# Changes to a nanobody modelled against 2-phosphosulfolactate phosphatase

The target was 2-phosphosulfolactate phosphatase from Subtercola.

Target sequence: MITPAPLAAQTNYQVRFGRGIDALQSVGAYADVVIWVDALPEPSGTDDLHEATGRRSANRGHDSHAHGWSELVGVPIIHADLTNRSAAAKWMLEKQVEAGDRVSVAVVAASDGVEDTLAAGSVIDALAALGIDFSSPEAAVVCASFTALKRAVGHLFSASIAGRALIAAHGEAGAQIVSDASGIDSQNSVVA

Starting nanobody, numbered sequentially along the chain: EVQLVESGGGVVQPGGSLRLSCAASGFTISGEFMYWYRQAAGIERELIAYIVRDDVTVYVDSVKGRFTISRDNSENTMYLQMNSLRAEDTGLYYCARSLIRRTWLALRGEGIDHWGQGTLVTVSS

In silico complex, binder last:
């Protein structure tokens, strides 16, 4: 008996979208690749409080990008945001050549935050620009939010809950972190 | 009428270089998804490289580091610079265009709406 994939997995589409660490299993594990999108760091940065303060801290994959989350989830996981979105899209084209066929991708925003939503949308937009554009409705809506708000990304990052928290915690250093994170295509490499 | 005309093929020794041209007419190549394929005797045509939006280029492993694809929008021409040529690079080289901008179809030789006639490259001592 063949058990059908859950609807959340979006398996009819090449480009898929999910939010939060639970989406690594519900969407990511059904795709060929996961792109994890986490646009802004936590204000404290302490690991000891992550499990006590909630899912975002405890489940943000301190181990996923460097230590074996891809083996646990069963697929490669790379990191992308506004700054390296075009490099991530090129990496995906290279993966299709390596595979000799279509490669599916789950873009997973680390949180529900404005910054992670816009960054995920920007990654989906960069994929579409390079011909990786058979997107689920979930991915398409997130992409549209980025394309519609693209000119306001810097403001939306600094005004986001996460951006305000960084600025409140670190002043000008926090504002610089937010400004750097909003730099579309300012980086030329992906992080695995 | 869309046409693609390859040129620049020839005979070269191993380790040598050639530059292939693909002259396009009937459309503007700027921003188009354009492909180079090759076909050795008795083998199916295989994708080797392509250029897409913003001149992003991708290569199969067998040519990566040796071949460079580029285009000159003012001449409406795509190029393939082939360096460090090997006997296994011998074959007919085709340029191709796809209006269907799903690059994975090109890996299967699908979605190509126009092919050139091909230009022969022979690598032999």
């Amino acid at each position: 008996m063949i058990t059908p994939a859950p609807l959340a997995a979006q398996t009819n589409y090449q480009v898929r979208f999910g939010r939060g660490i639970d989406a690594l299993q519900s969407v990511g594990a059904y795709a060929d690749v996961v792109i994890w999108v986490d646009a802004l760091p936590e204000p404290s940065g302490t690991d000891d409080l992550h499990e006590a303060t909630g899912r975002r801290s405890a489940n943000r994959g301190h181990d996923s990008h460097a230590h074996g989350w891809s083996e646990l989830v069963g697929v490669p996981i790379i990191h992308a945001d506004l700054t390296n979105r075009s490099a991530a899209a090129k990496w995906m084209l290279e993966k299709q050549v390596e595979a000799g066929d279509r490669v599916s991708v789950a873009v997973v925003a680390a949180s529900d935050g404005v910054e992670d939503t816009l960054a995920a949308g920007s990654v989906i937009d960069a994929l579409a620009a390079l011909g990786i554009d058979f997107s689920s409705p979930e991915a398409a809506v997130v992409c549209a939010s980025f394309t519609a708000l693209k000119r306001a990304v810097g403001h939306l990052f600094s005004a986001s809950i996460a951006g305000r928290a960084l600025i409140a915690a670190h002043g000008e250093a926090g504002a610089q972190i937010v400004s750097d994170a909003s730099g579309i295509d300012s980086q030329n490499s992906v992080v695995a | 009428e869309v046409q693609l005309v390859e040129s620049g093929g020839g005979v070269v020794q191993p380790g040598g270089s050639l530059r292939l041209s693909c002259a396009a007419s009937g459309f503007t190549i700027s921003g188009e998804f354009m492909y180079w394929y090759r076909q050795a005797a008795g083998i199916e045509r295989e994708l080797i490289a392509y250029i897409v939006r913003d001149d992003v280029t991708v290569y199969v492993d067998s040519v990566k580091g040796r071949f460079t694809i580029s285009r000159d929008n003012s001449e409406n021409t795509m190029y393939l610079q082939m360096n460090s040529l090997r006997a296994e690079d011998t074959g007919l080289y085709y340029c191709a265009r796809s209006l269907i901008r799903r690059t994975w179809l090109a890996l299967r030789g699908e979605g190509i709406d126009h092919w050139g006639q091909g230009t022969l490259v022979t690598v032999s001592s």

All structures were predicted, and every effect was computed from the modelled interface rather than measured.

Design 1. W104Q replaced a tryptophan in the binder's CDR3 that lay against target R102. Predicted affinity decreased, and the starting sequence remained the working design. The variant could not be placed reliably on the target. Glutamine probably gave up the ring's packing without supplying a comparable attraction.

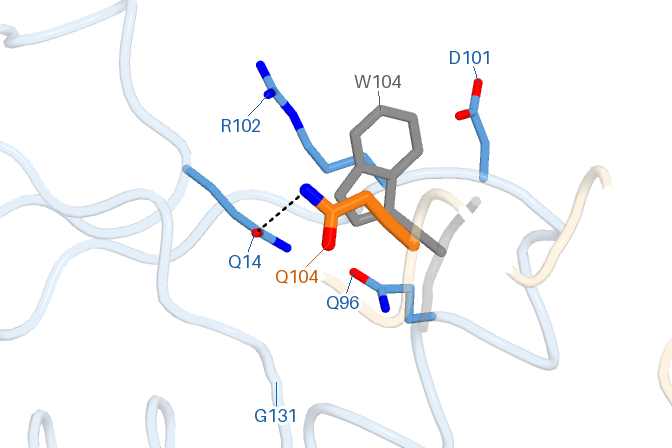
W104Q, with the old side chain in gray, the new one in orange, and target Q14, Q96, D101, R102 and G131 in blue. Each close-up shows one of several predicted models, with close polar atoms joined by dashes; the description keeps to bonds found in a majority of the models.

Design 2. R108K shortened the CDR3 side chain that formed a salt bridge with target D101. The design scored about level with the working design and was not kept. Lysine only grazed D101, while binder W104 gained contact with target Q96. Either the bridge contributed little or the new packing offset its loss.

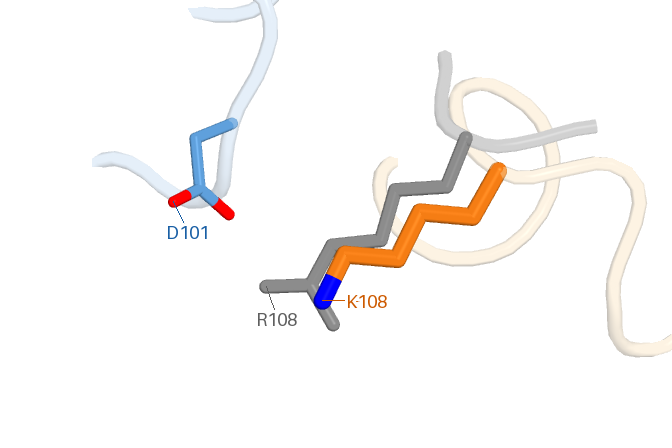
R108K beside target D101.

Design 3. L107Y altered a CDR3 leucine that rested on target Q96, V97, G100 and D101. The change was predicted to diminish binding and was dropped. No dependable pose emerged, perhaps because the longer, rigid tyrosine did not fit the surface that leucine covered.

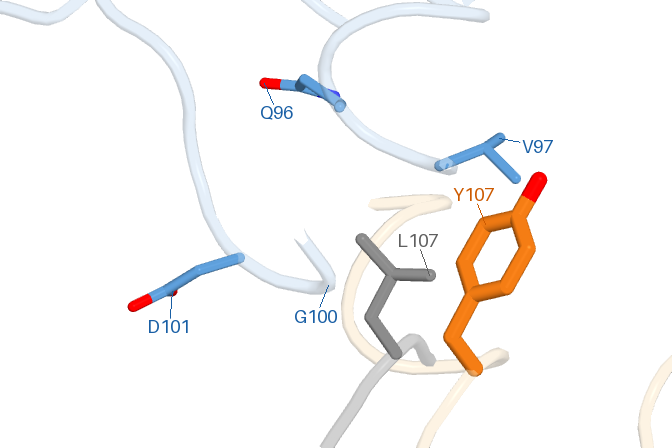
L107Y with target Q96, V97, G100 and D101.

Design 4. V58W enlarged a CDR2 valine that sat against L93, E94 and V97 on a target helix. It scored below the working design, and its placement was uncertain. An indole ring was probably too bulky for a position so close to the helix.

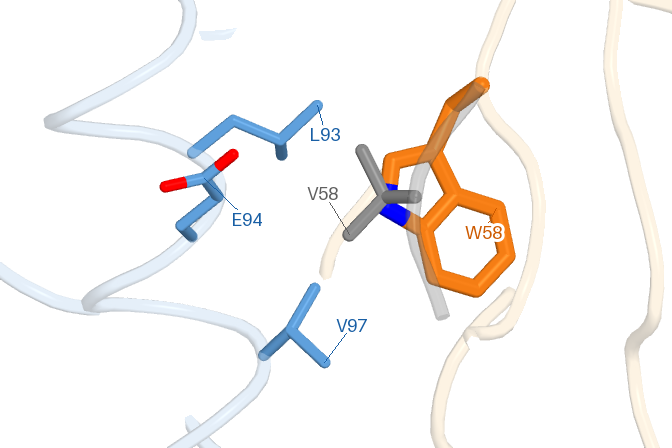
V58W with target L93, E94 and V97.

Design 5. R53E reversed the charge of a CDR2 residue that only brushed target A129 and L130. Predicted affinity increased, and this became the working design. Glutamate made equally little contact, but binder R101 gained a hydrogen bond to the backbone of target A129, and binder W104 met target Q96. The benefit appeared indirect: removing a positive charge may have let binder R101 settle against the target.

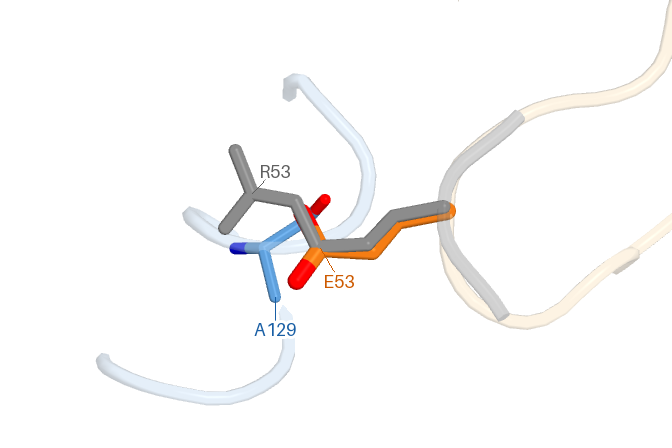
R53E beside target A129.

Design 6. V58Y put tyrosine in place of the CDR2 valine facing target L93, E94 and V97. Predicted affinity decreased sharply, and valine was retained. As with tryptophan, no reliable pose was found, which suggested that the site lacked room for a large aromatic side chain.

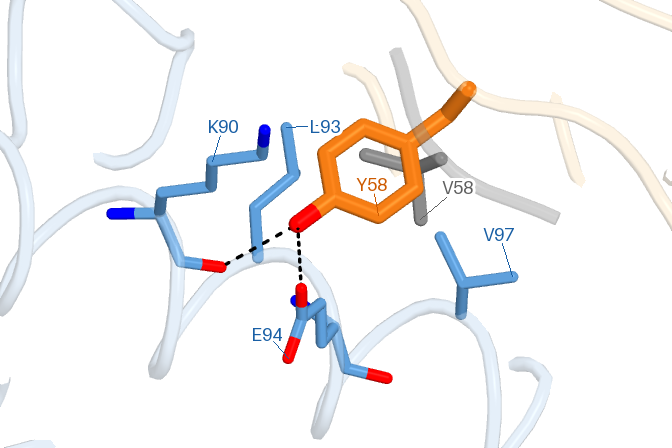
V58Y with target K90, L93, E94 and V97.

Design 7. V52E and R102N together replaced a CDR2 valine touching target L130 and a CDR3 arginine that paired with target D133 and lay against F134. The design scored far below the working design and had no well-defined position on the target. A charge beside leucine, the loss of the arginine's contacts, or both could have been responsible.

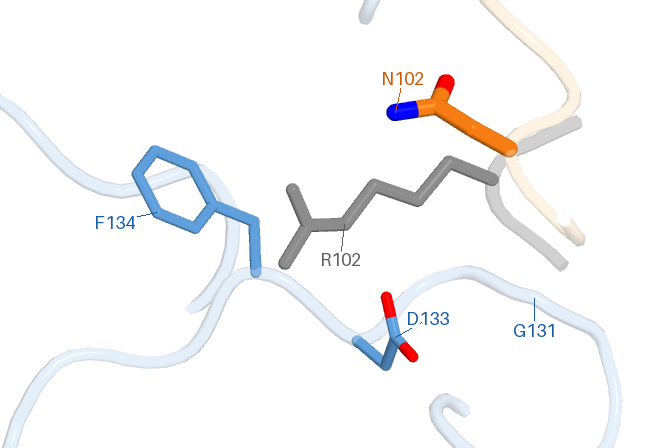
R102N, laid onto the earlier design's pose, with target G131, D133 and F134.

Design 8. W104D exchanged the CDR3 tryptophan, then touching target Q96 and R102, for aspartate. The change was predicted to boost binding and joined R53E in the working design. Aspartate stayed against target R102 and formed a salt bridge with it, which neutral glutamine could not have done. Binder T103 gained packing on target G131 and a hydrogen bond to its backbone. These gains apparently outweighed the costs: binder R101 lost its bond to target A129, and binder R102 lost its bridge to target D133 and came near the like-charged target R102.

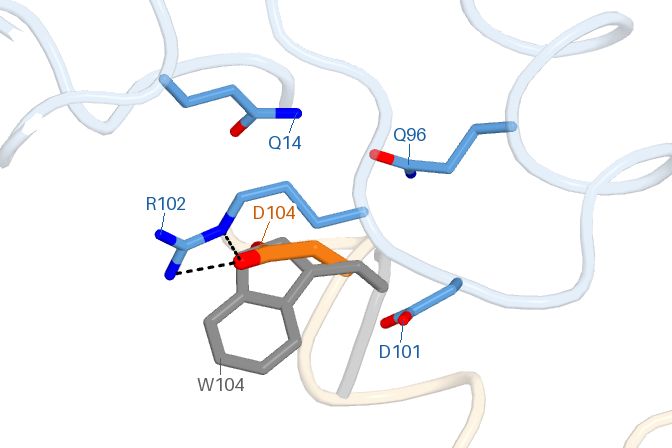
W104D with target Q14, Q96, D101 and R102.

Design 9. D54G removed a CDR2 side chain with no lasting target contact, and D104W replaced the aspartate paired with target R102. Predicted affinity decreased, so the pair was discarded. Tryptophan again lay on target Q96 and R102, and binder R101 and R102 recovered their earlier bonds, but binder T103 lost its hydrogen bonds to target G131. The contacts pointed to position 104, although this design alone could not separate the changes.

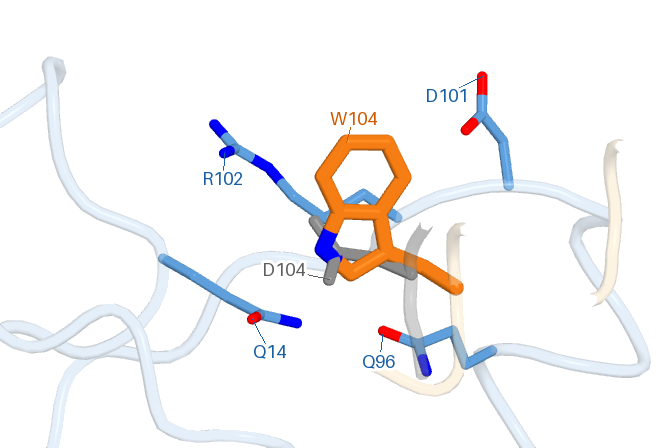
D104W with target Q14, Q96, D101 and R102.

Design 10. R102K altered the binder arginine that lay on target F134, close to target R102. The result scored far below the working design. Lysine formed a salt bridge with target D133, but the F134 contact disappeared, binder V52 left target L130, and binder T103 lost its hydrogen bonds to target G131. Arginine's flat guanidinium group may have positioned the loop in a way that charge alone could not.

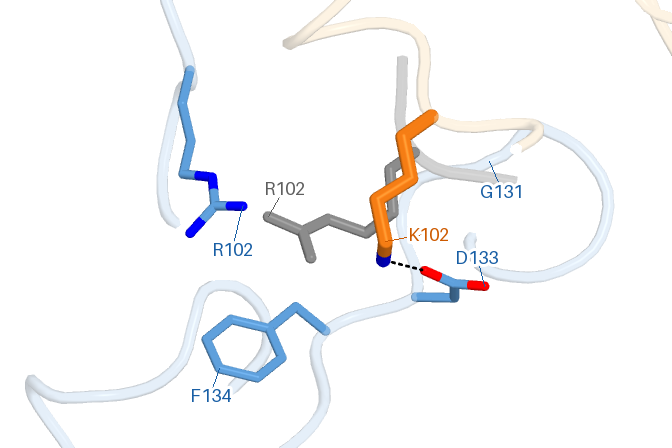
Binder R102K with target R102, G131, D133 and F134.

Design 11. S30D added a negative charge at a CDR1 position with no consistent target contact. Predicted affinity was essentially unchanged, and serine was kept. The aspartate also found no partner, probably because it lay too far from the target.

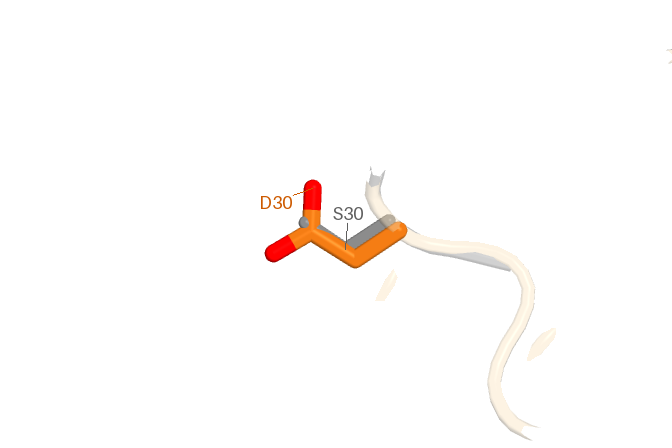
S30D, with no target residue near enough to draw.

Design 12. T57K changed a CDR2 threonine that skimmed target K90, while D104T replaced the aspartate bridged to target R102. Together they were predicted to diminish binding greatly and were rejected. The complex could not be modelled with confidence. Repulsion between the lysines and loss of the salt bridge were both plausible causes.

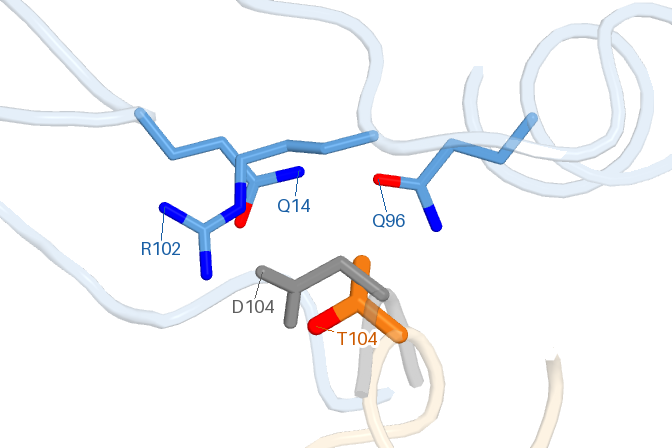
D104T with target Q14, Q96 and R102.

Design 13. D54G alone removed the CDR2 aspartate that had no stable partner on the target. The design roughly matched the working design and was not adopted. Glycine made no lasting contact either, and its neutral effect implicated D104W in the decrease seen in design 9.

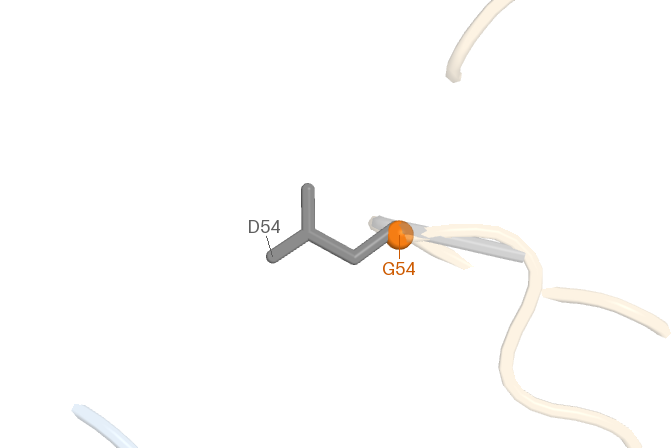
D54G, with no target residue within drawing range.

Design 14. Y50W and V52M enlarged two CDR2 residues, the tyrosine touching target L93 and V97 and the valine touching target L130. Predicted affinity decreased, and neither change was kept. Tryptophan retained only V97, while methionine still reached L130. Binder E53 lost contact with target A129, and binder V56 with target K90 and L130, suggesting that bulk from one or both changes lifted CDR2 away.

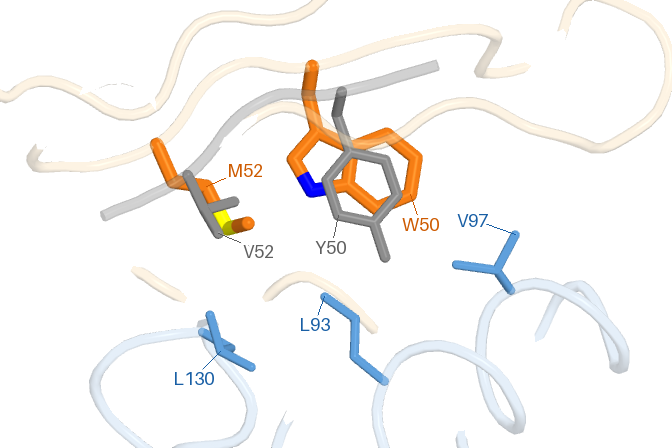
Y50W and V52M with target L93, V97 and L130.

Design 15. R102S put a small polar residue in place of the binder arginine beside target F134 and R102. It scored below the working design. Serine hydrogen-bonded to target D133 and removed the close approach of like charges, but this apparently did not repay the lost packing on F134.

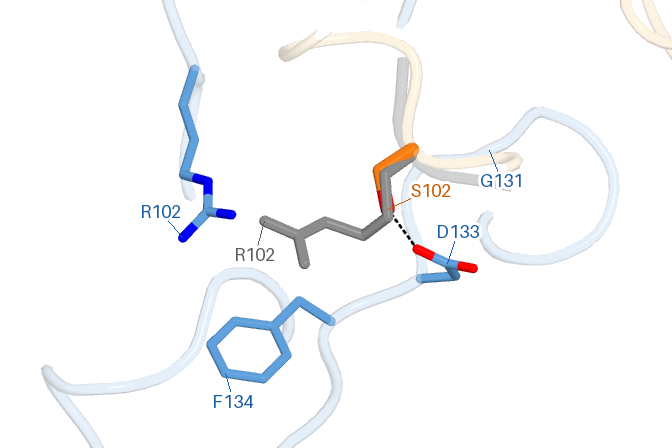
Binder R102S with target R102, G131, D133 and F134.

Design 16. R102V replaced the same arginine, resting on target F134, with a branched hydrophobic residue. Predicted affinity decreased steeply, and arginine stayed. Valine scarcely reached target R102, G131 and D133, and binder T103 lost packing and a hydrogen bond at target G131. Lysine had also disturbed T103, whereas serine had not, which may explain serine's smaller penalty.

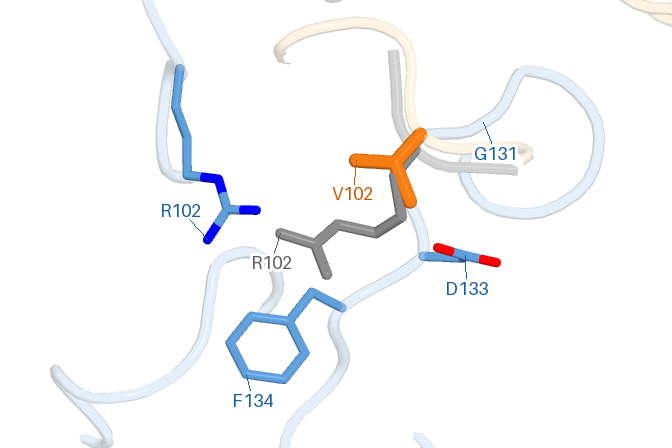
Binder R102V with target R102, G131, D133 and F134.

Design 17. Y50H replaced the CDR2 tyrosine on target L93 and V97, and D54G removed the aspartate that lacked a steady contact. Predicted affinity increased, and both changes entered the working design. Histidine touched only L93, and glycine remained unengaged. Since D54G alone had been neutral, Y50H probably supplied the gain, by itself or helped by the glycine. The contacts did not explain why.

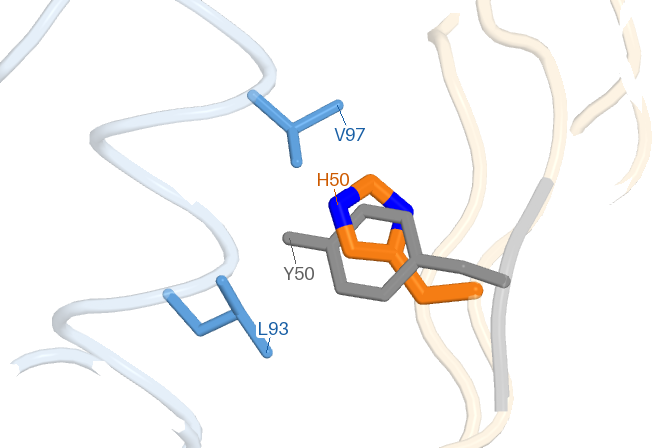
Y50H with target L93 and V97.

Design 18. E53R restored arginine where the CDR2 glutamate had come to rest on target A129, and Y59R replaced a CDR2 tyrosine in marginal contact with target V97. The design scored far below the working design and yielded no trustworthy pose. The decrease agreed with the earlier preference for glutamate at 53, but Y59R may also have contributed.

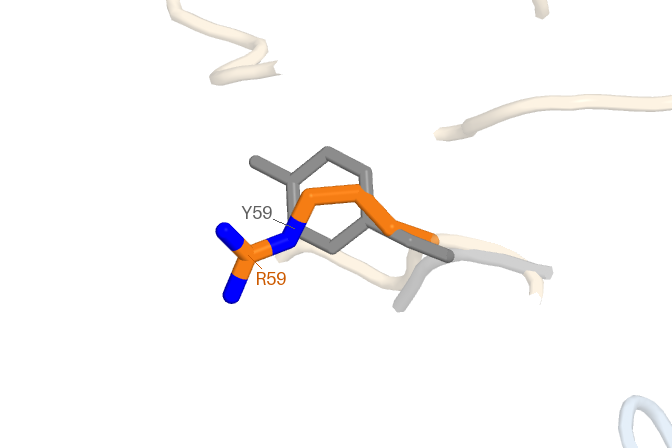
Y59R, laid onto the earlier design's pose, with no target residue close enough to show.

Design 17 was the best overall. It carried Y50H, R53E, D54G and W104D, scored far above the starting nanobody and had a confidently predicted interface.

Final sequence: EVQLVESGGGVVQPGGSLRLSCAASGFTISGEFMYWYRQAAGIERELIAHIVEGDVTVYVDSVKGRFTISRDNSENTMYLQMNSLRAEDTGLYYCARSLIRRTDLALRGEGIDHWGQGTLVTVSS

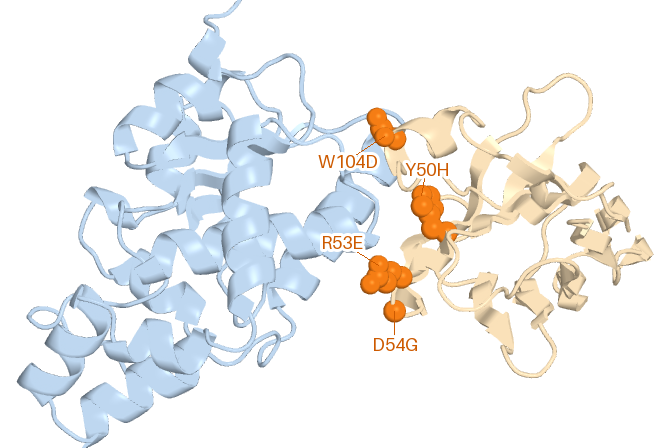
The final complex, with the target in pale blue, the binder in pale orange and the side chains that differ from the start as orange spheres.

Against the target's helices, the predictions favored compact side chains. Binder V58 covered target L93, E94 and V97, binder H50 touched L93, and binder V52 touched L130. Glutamate was preferred to arginine at binder position 53, beside target A129. Binder F33, V56 and V60 added packing but were never varied, while single changes at binder positions 30 and 54 made little difference.

Around the target's loops, the predictions favored a CDR3 with aspartate at 104 to pair with target R102, arginine at 102 to lie on target F134, and leucine at 107 against target Q96 and D101. Position 108 accepted arginine or lysine. Hydrogen bonds from binder T103 to the backbone of target G131 appeared worth preserving, since their loss accompanied lower predicted affinity even when a salt bridge to target D133 formed. The changes to avoid were large aromatic rings at binder positions 58 and 107, added bulk at 50 and 52 together, giving up the negative charge at 104, and replacing the arginine at 102, even with lysine.